Designing a minibinder for bacterial ferrous iron transport protein A

Target sequence: MSRYRYFPLISAPPERKLRIVEVLGGHGLRKRLFDLGFHKGDEIILDARGLLRGPILVRSVSSDTVVAIGRGIAQKIMVEIISDEE

Starting binder sequence: SNEVVVIKTKKGKKKVKVEREGSVMRFTLKTKDAIIVAIADVKKKRISPYVRKGGKIINAVKFLDVEEYLQDFESAKELALLLISVLADQQ

Structure prediction before any mutation:
Amino acid sequence: MSRYRYFPLISAPPERKLRIVEVLGGHGLRKRLFDLGFHKGDEIILDARGLLRGPILVRSVSSDTVVAIGRGIAQKIMVEIISDEE
Amino acid sequence: SNEVVVIKTKKGKKKVKVEREGSVMRFTLKTKDAIIVAIADVKKKRISPYVRKGGKIINAVKFLDVEEYLQDFESAKELALLLISVLADQQ
């Protein structure tokens, strides 16, 4: 059975491999994310989330670069859960 | 050094030294192989995490829209400790 679903990054479970499906918002936000190495199709892991809906810390699977992302932006990044197995 | 905060990491509980001077806080976690530091300035609304390892300094964290978490000491402390926890797991 296929378990397809995607949702905003702010709602993602920690320590799961995720794929960026879409970035909502305007060209400016997409460019900022692209410059950080975060665009559609990229694989990331949510490493941590601050208390009381604080910031999100994500890590690029390919580069191990950590990005701290504010809550407002994290609501605009749509992701899906993918398997840890390669 | 005025305070020690215990955080949980994948490698167990770790002690983080917290030092304050004016608008600036310095957070330090020493591991066997590295020293992990975060410097937060609530006046300038900036945070600078880094890892010192083998005589080199590594700045491996980038930021997107986090200034709202740097408006007061409590929020800045939470962000700094979160960063240190994640960086500690990478060491």
């Amino acid at each position: 059975m296929s378990r397809y679903r995607y949702f905003p990054l702010i709602s993602a479970p920690p320590e799961r491999k995720l794929r960026i499906v879409e970035v909502l918002g305007g060209h400016g936000l997409r460019k900022r994310l692209f410059d950080l190495g975060f665009h559609k199709g990229d694989e990331i892991i949510l490493d941590a989330r601050g208390l009381l809906r604080g910031p999100i810390l994500v890590r690029s699977v390919s580069s191990d670069t950590v990005v701290a992302i504010g809550r407002g932006i994290a609501q605009k990044i749509m992701v899906e859960i993918i398997s840890d197995e390669e | 050094s005025n305070e020690v905060v215990v955080i949980k990491t994948k490698k167990g509980k770790k002690k983080v030294k917290v030092e304050r001077e004016g608008s600036v806080m310095r957070f330090t976690l020493k591991t066997k192989d590295a020293i992990i530091v975060a410097i937060a300035d609530v006046k300038k609304k900036r945070i600078s995490p880094y890892v010192r390892k083998g005589g080199k300094i590594i700045n491996a964290v980038k930021f997107l829209d986090v200034e709202e978490y740097l408006q007061d000491f409590e929020s800045a402390k939470e962000l700094a400790l979160l960063l240190i926890s994640v960086l500690a797991d990478q060491q």

All structures and binding effects described here are computed predictions, and none has been measured.

Round 1. What happens on changing the binder's lysine 10 to glutamate, leucine 64 to alanine and leucine 83 to tyrosine? Lys10 grazes the target's Glu15, strand residue Leu64 nestles among its Arg32, Leu33, Leu36 and Ile73, and helix residue Leu83 meets its Leu57. Prediction: The design ranks far worse, and the starting binder stays. No reliable bound arrangement emerges. Losing Leu64's hydrophobic contacts may contribute, but the three changes cannot be separated.

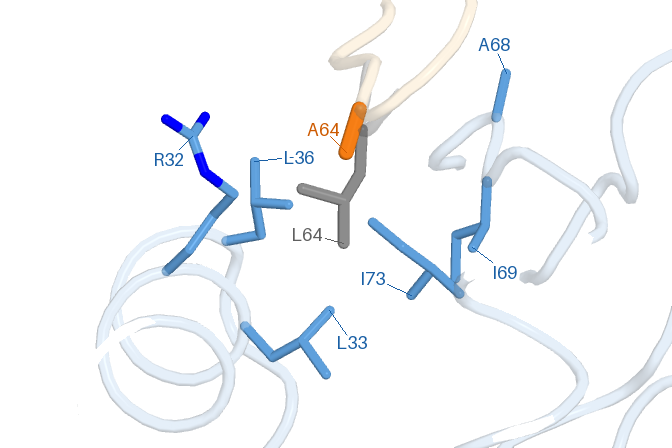
Leucine 64 to alanine near the target's Arg32, Leu33, Leu36 and Ile73, with the old side chain gray, the new one orange and target residues blue. Only one of the repeated predictions is pictured each time, with dashes for its possible hydrogen bonds; only those that persist from model to model count as bonds in the text.

Round 2. How do valine 61 to leucine and tyrosine 69 to aspartate fare? In the binder's loops, Val61 touches the target's Val66, while Tyr69 lies against its Gly54, Pro55 and Gly70 and hydrogen-bonds to its Arg71 backbone. Prediction: The pair ranks worse and is dropped. Both new residues only skim the target, and binder Lys62 loses its backbone bond to target Val66, suggesting looser strand pairing.

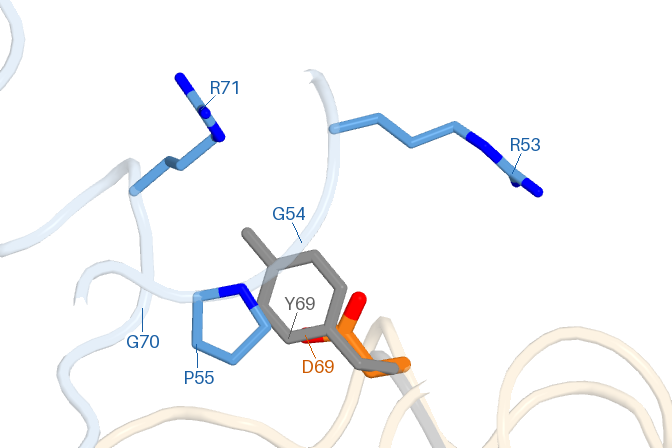
Tyrosine 69 to aspartate, beside the target's Gly54, Pro55, Gly70 and Arg71.

Round 3. What about valine 66 to tryptophan, glutamate 78 to tyrosine and valine 86 to arginine? Binder Val66 contacts the target's Ala68 and Ile69. On the binder's helix, Glu78 hydrogen-bonds to the target's Leu51 backbone, and Val86 meets its Asp47, Leu57 and Val66. Prediction: This ranks worse and is discarded. Trp66 makes no lasting contact, while Tyr78 reaches the target's Arg53. Arg86 pairs with target Asp47 but approaches target Arg49 and Arg59, where repulsion may offset the gain.

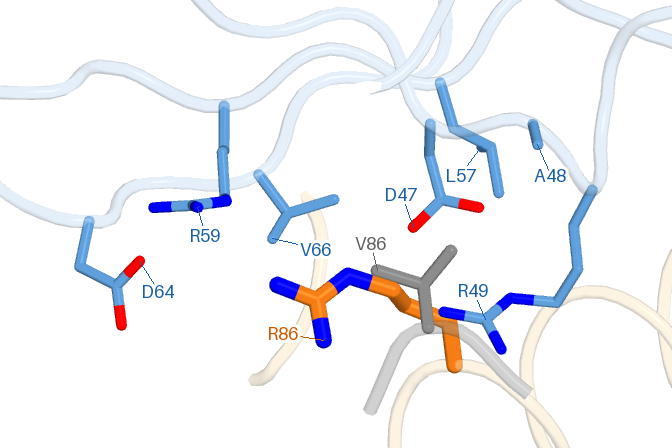
Valine 86 to arginine, among the target's Asp47, Arg49, Leu57 and Arg59.

Round 4. What comes of leucine 64 to alanine, aspartate 65 to arginine and leucine 82 to tryptophan? Leu64 occupies its patch on the target's helices, Asp65 touches target Ile73, and Leu82 meets target Ala48, Arg49 and Leu57. Prediction: The result ranks worse and is set aside. Arg65 still touches Ile73, and Trp82 spreads across more of the target. Ala64 keeps its backbone bonds to target Ala68 and Gly70 but loses the side-chain packing, a plausible cost.

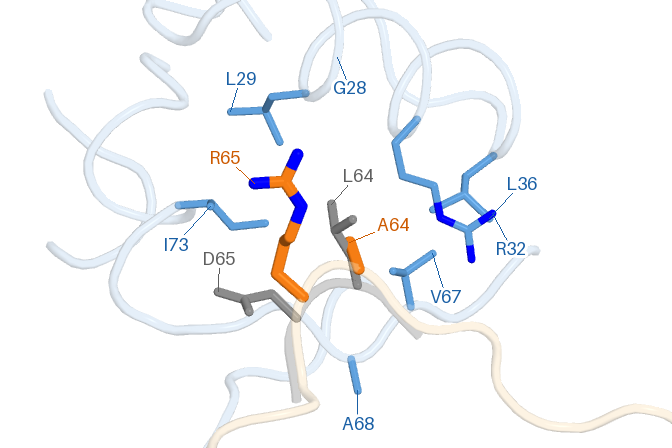
Leucine 64 to alanine and aspartate 65 to arginine, near the target's Arg32, Leu36 and Ile73.

Round 5. Where do valine 61 to arginine and tyrosine 69 to phenylalanine lead? Val61 rests on the target's Val66, and Tyr69 bonds to its Arg71 backbone. Prediction: They rank worse, so neither is kept. Arg61 adds a bond to the target's Asp64 backbone, while Phe69 keeps the ring contacts but lacks the hydrogen-bonding hydroxyl. Binder Lys62 loses its backbone bonds to target Val66 and Ala68, which may matter more.

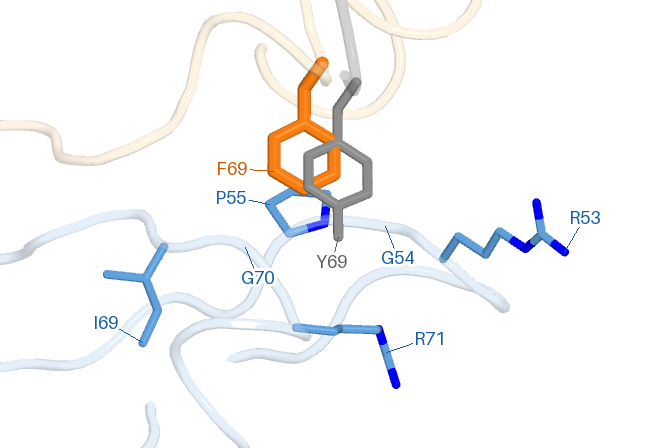
Tyrosine 69 to phenylalanine, beside the target's Gly54, Pro55, Gly70 and Arg71.

Round 6. What does valine 66 to phenylalanine do alone? This binder loop residue sits against the target's Ala68 and Ile69. Prediction: It ranks worse, and valine stays. Like the earlier tryptophan, Phe66 finds no stable contact, suggesting that this spot suits a compact side chain and cannot accommodate a ring.

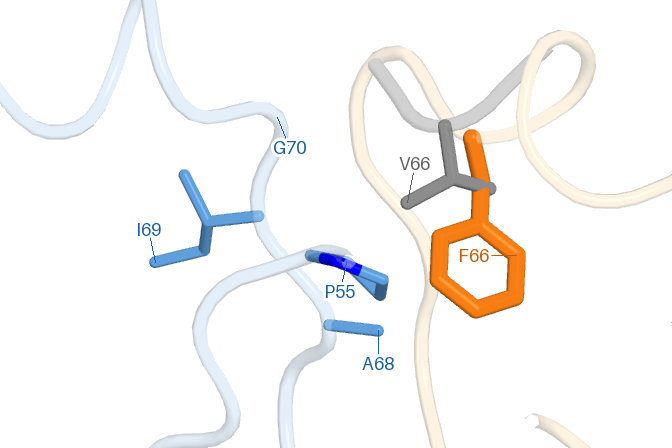
Valine 66 to phenylalanine, near the target's Ala68 and Ile69.

Round 7. How does the binder respond to phenylalanine 63 to tyrosine, glutamate 78 to leucine and leucine 79 to asparagine? Strand residue Phe63 touches the target's Ala68, Glu78 bonds to its Leu51 backbone, and helix residue Leu79 brushes its Pro55. Prediction: The trio ranks far worse and is dropped. Tyr63 still meets Ala68, Leu78 loses contact, and Asn79 only skims the surface. Added polarity at 63 and 79 may be costly, though the contacts hardly explain so large a fall.

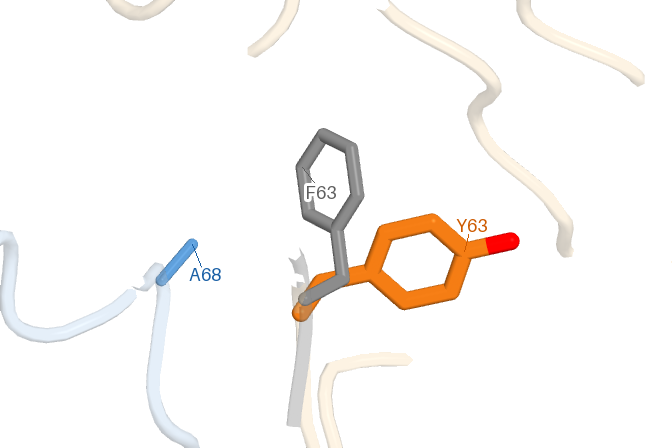
Phenylalanine 63 to tyrosine, next to the target's Ala68.

Round 8. What follows from valine 86 to alanine and glutamine 90 to methionine? Val86 contacts the target's Asp47, Leu57 and Val66, and Gln90, near the helix's end, bonds to its Asp64 backbone. Prediction: The design ranks about the same and is not adopted. Ala86 largely withdraws, while Met90 settles against target Asp64 and Val66. Either the lost contacts matter little or the new ones compensate.

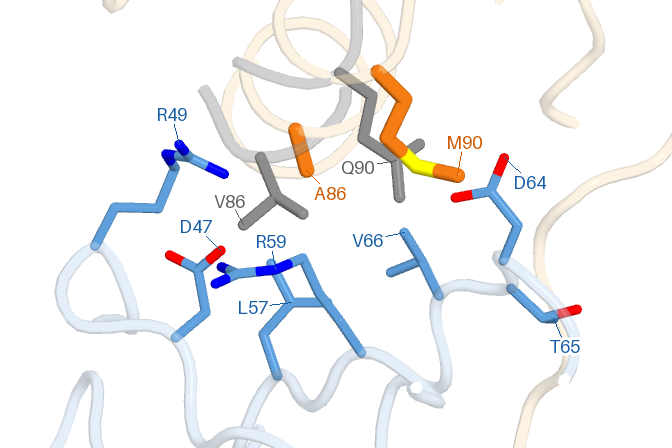
Valine 86 to alanine and glutamine 90 to methionine, near the target's Asp47, Leu57, Asp64 and Val66.

Round 9. What about tyrosine 69 to aspartate, glutamate 78 to lysine and leucine 79 to valine? Tyr69 covers the target's Gly54, Pro55 and Gly70, Glu78 bonds to its Leu51 backbone, and Leu79 grazes its Pro55. Prediction: The combination ranks worse, leaving the starting binder ahead. Asp69 and Val79 both touch Pro55, but Lys78 makes no lasting contact. A positive charge may be unwelcome near the target's Arg53, though no change is isolated.

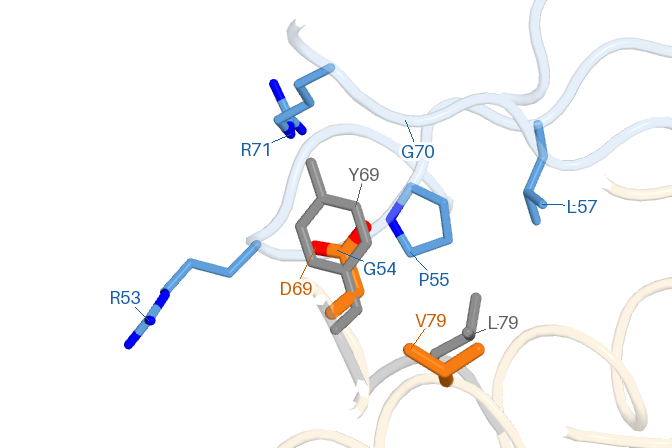
Tyrosine 69 to aspartate and leucine 79 to valine, around the target's Gly54 and Pro55.

Round 10. How does leucine 79 to phenylalanine fare by itself? From the binder's helix, Leu79 only just reaches the target's Pro55. Prediction: This ranks better and becomes the best design so far. Phe79 presses against both Pro55 and Ala68 of the target, probably filling nonpolar space that leucine left open. Binder Glu78 also gains a salt bridge with target Arg53, while some contacts farther along the helix lapse.

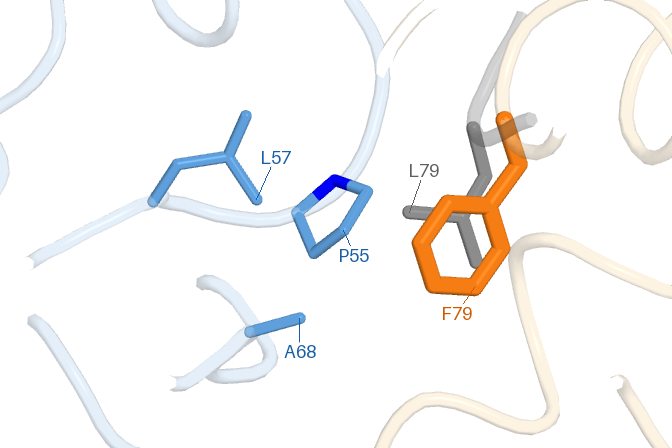
Leucine 79 to phenylalanine, with the target's Pro55, Leu57 and Ala68.

Round 11. With Phe79 in place, what do valine 61 to leucine, tyrosine 69 to methionine and glutamate 78 to tryptophan do? Val61 touches the target's Val66, Tyr69 bonds to its Arg71 backbone, and Glu78 pairs with its Arg53. Prediction: They rank worse and are discarded. Leu61 keeps its contact, Met69 loses the bond, and Trp78 trades the salt bridge for packing against target Arg53 and Gly54. Which change is responsible remains unclear.

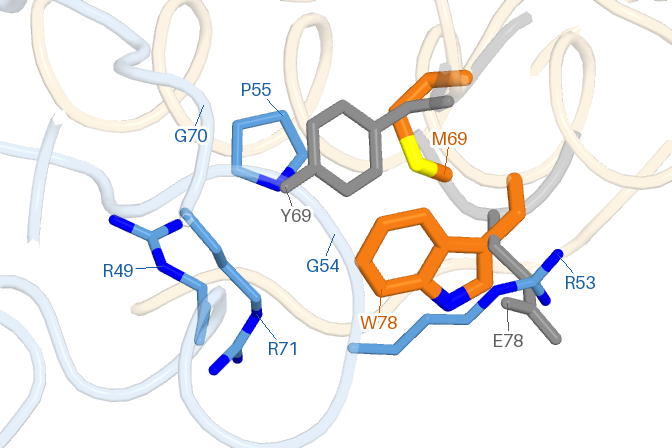
Tyrosine 69 to methionine and glutamate 78 to tryptophan, near the target's Arg53, Gly54, Pro55 and Arg71.

Round 12. What happens with tyrosine 69 to valine alone? Tyr69 spans the target's Gly54, Pro55 and Gly70 and bonds to its Arg71 backbone. Prediction: The ranking is essentially unchanged, and tyrosine stays. Val69 retains only the Pro55 contact. The ring and hydroxyl therefore seem dispensable, so earlier losses involving this position may owe much to the accompanying changes.

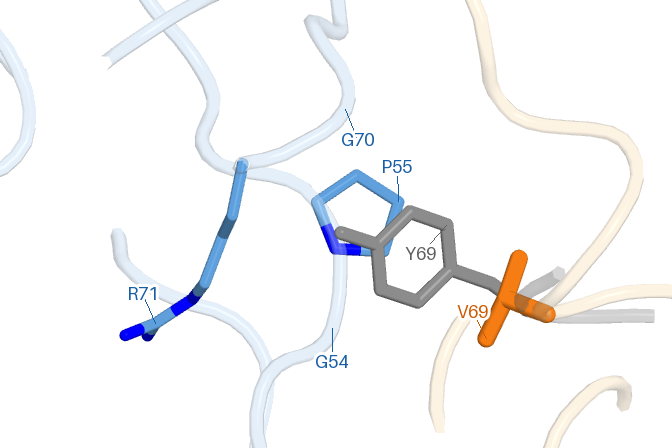
Tyrosine 69 to valine, beside the target's Gly54, Pro55, Gly70 and Arg71.

Round 13. What comes of aspartate 65 to glutamine, glutamate 68 to threonine and serine 85 to aspartate? Asp65 touches the target's Ile73 and makes a backbone bond to its Gly70, loop residue Glu68 brushes its Arg71, and helix residue Ser85 hydrogen-bonds to its Arg49. Prediction: This ranks about level and is not kept. Gln65 preserves both contacts, Thr68 falls away, and Asp85 forms a salt bridge with Arg49. That bridge may add little over the bonds it replaces.

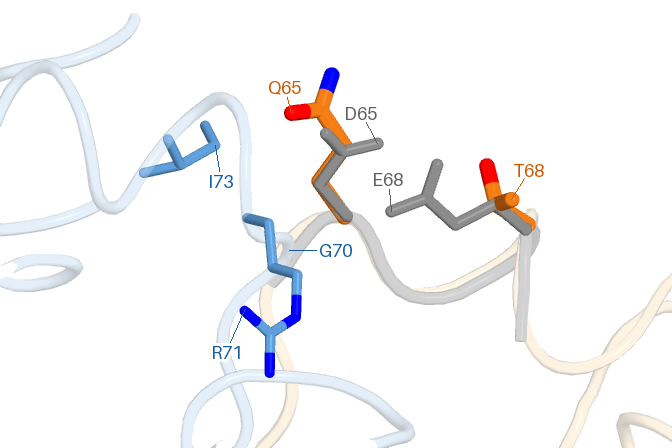
Aspartate 65 to glutamine and glutamate 68 to threonine, near the target's Gly70, Arg71 and Ile73.

Round 14. How about valine 61 to aspartate with glutamate 68 to threonine? Val61 leans on the target's Val66, and Glu68 skims its Arg71. Prediction: The pair ranks worse and is dropped. Neither new residue holds a contact, and binder Lys62 loses its backbone bond to target Val66. Since Thr68 was tolerated in round 13, the likelier cause is a charge replacing nonpolar Val61.

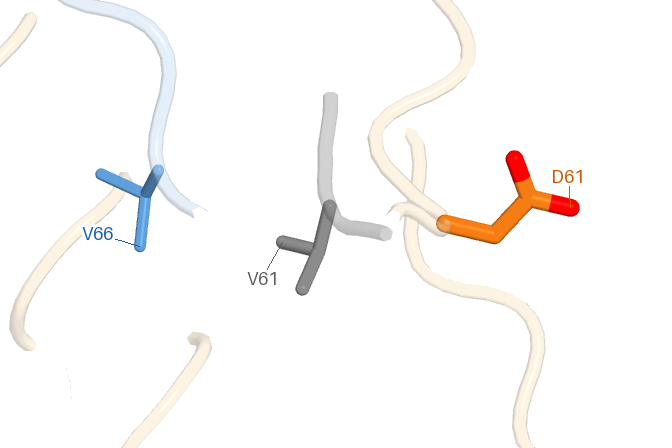
Valine 61 to aspartate, next to the target's Val66.

Round 15. What does glutamine 90 to methionine do on its own? Gln90 hydrogen-bonds to the backbone of the target's Asp64. Prediction: It ranks about the same, so glutamine remains. Met90 lies against target Asp64 and Val66, apparently an even exchange of a hydrogen bond for packing.

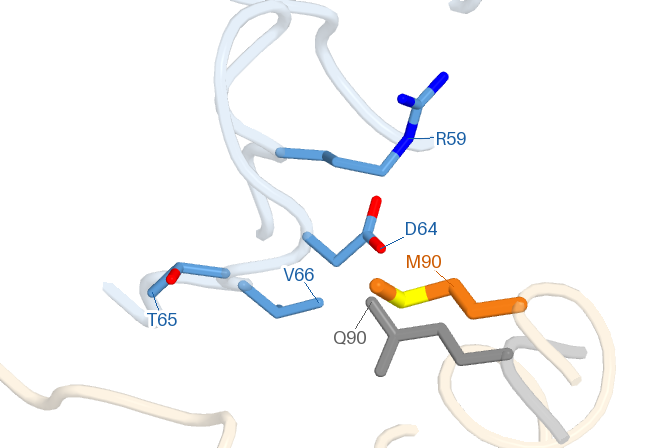
Glutamine 90 to methionine, near the target's Arg59, Asp64 and Val66.

Round 16. Where do lysine 10 to arginine, leucine 64 to methionine and valine 86 to alanine lead? Lys10 now pairs with the target's Glu15, Leu64 meets its Arg32, Leu33, Leu36 and Ile73, and Val86 touches its Arg49 and Val66. Prediction: The ranking holds steady, and none is adopted. Arg10 keeps the salt bridge, and Ala86 again recedes. Unlike alanine, Met64 preserves all of leucine's contacts, suggesting that this site needs hydrophobic bulk.

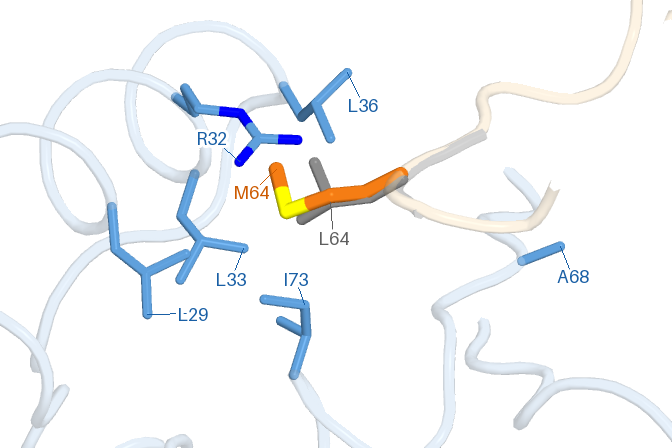
Leucine 64 to methionine, among the target's Arg32, Leu33, Leu36 and Ile73.

Round 17. What is the effect of phenylalanine 79 to serine? Phe79 rests against the target's Pro55 and Ala68. Prediction: Serine ranks worse, and phenylalanine stays. Ser79 scarcely reaches Pro55 and loses Ala68, supporting the idea that a large nonpolar side chain fills this space best.

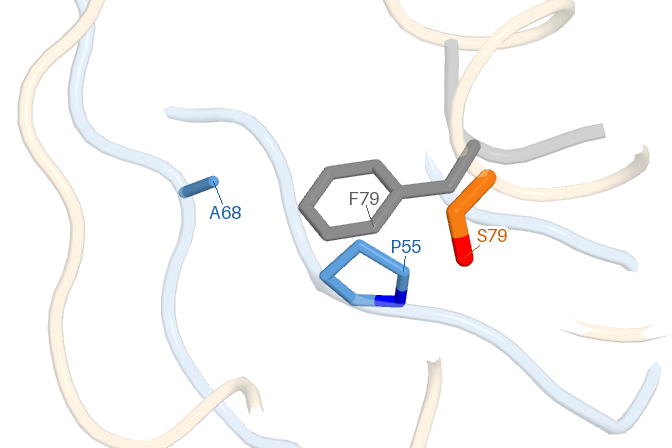
Phenylalanine 79 to serine, with the target's Pro55 and Ala68.

Round 18. How do the binder's glycine 55 to aspartate and glutamate 78 to asparagine fare? Gly55 sits in a loop with no regular target contact, and Glu78 forms a salt bridge with the target's Arg53. Prediction: Together they rank better, giving the best design so far. Neither new residue holds onto the target, but binder Leu83 and Val86 regain contact with target Leu57. The helix may seat differently, though the contacts offer no clear explanation.

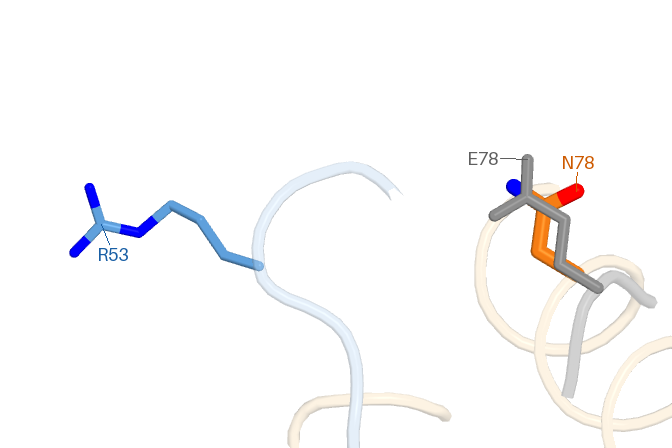
Glutamate 78 to asparagine, near the target's Arg53.

Round 19. Building on that design, what do proline 49 to alanine, glutamate 68 to glutamine and glutamine 90 to arginine do? Binder Pro49 lies in a strand without target contact, Glu68 brushes the target's Arg71, and Gln90 now only grazes its Asp47, Arg59, Asp64 and Val66. Prediction: The design ranks better, and all three are kept. Arg90 forms a salt bridge and hydrogen bond with target Asp64 and touches target Val66, despite the like charge of target Arg59. Gln68 stays peripheral, while Ala49, still out of contact, may suit the strand better than proline. The credit cannot be divided.

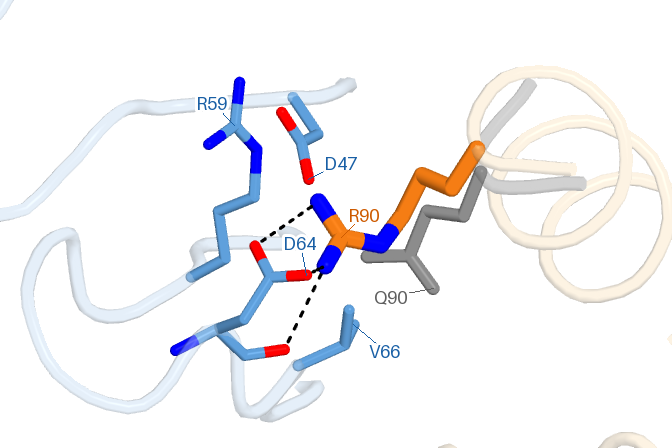
Glutamine 90 to arginine, with the target's Asp47, Arg59, Asp64 and Val66.

The best design overall comes from round 19 and ranks far better than the start, with a confidently predicted interface. It carries Ala49, Asp55, Gln68, Asn78, Phe79 and Arg90.

Final binder sequence: SNEVVVIKTKKGKKKVKVEREGSVMRFTLKTKDAIIVAIADVKKKRISAYVRKGDKIINAVKFLDVEQYLQDFESAKNFALLLISVLADRQ

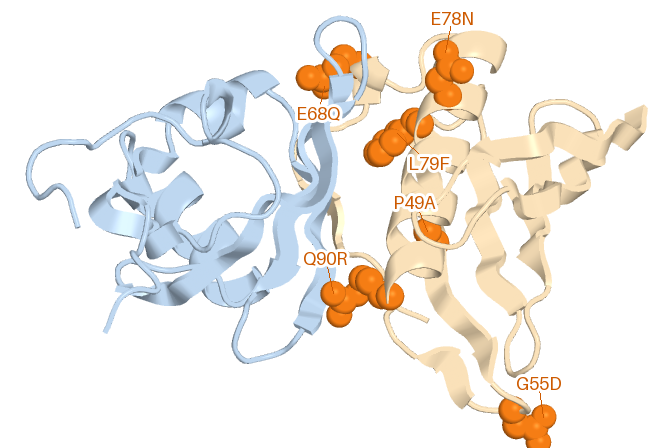
The final complex, with the target pale blue, the binder pale orange and side chains that differ from the start as orange spheres.

What does this target want from a binder? The predictions favor backbone pairing between binder residues 62 to 65 and the target's Val66, Ala68 and Gly70, supported by nonpolar side chains. Position 64 suits leucine or methionine against the target's Leu33, Leu36 and Ile73. Positions 61 and 66 do best as valine, and 79 as phenylalanine against the target's Pro55 and Ala68, the only change that helps when tested alone.

Along the binder's helix, Leu82, Leu83 and Val86 cover the target's Leu57, although alanine is tolerated at 86. Arginine at 90, paired with target Asp64, is favored as part of a group of changes. Position 69 accepts valine, and 78 needs no salt bridge. The predictions argue against aromatic rings at 66 and small polar residues at 79 and, less directly, against alanine at 64, charge at 61 and arginine at 86.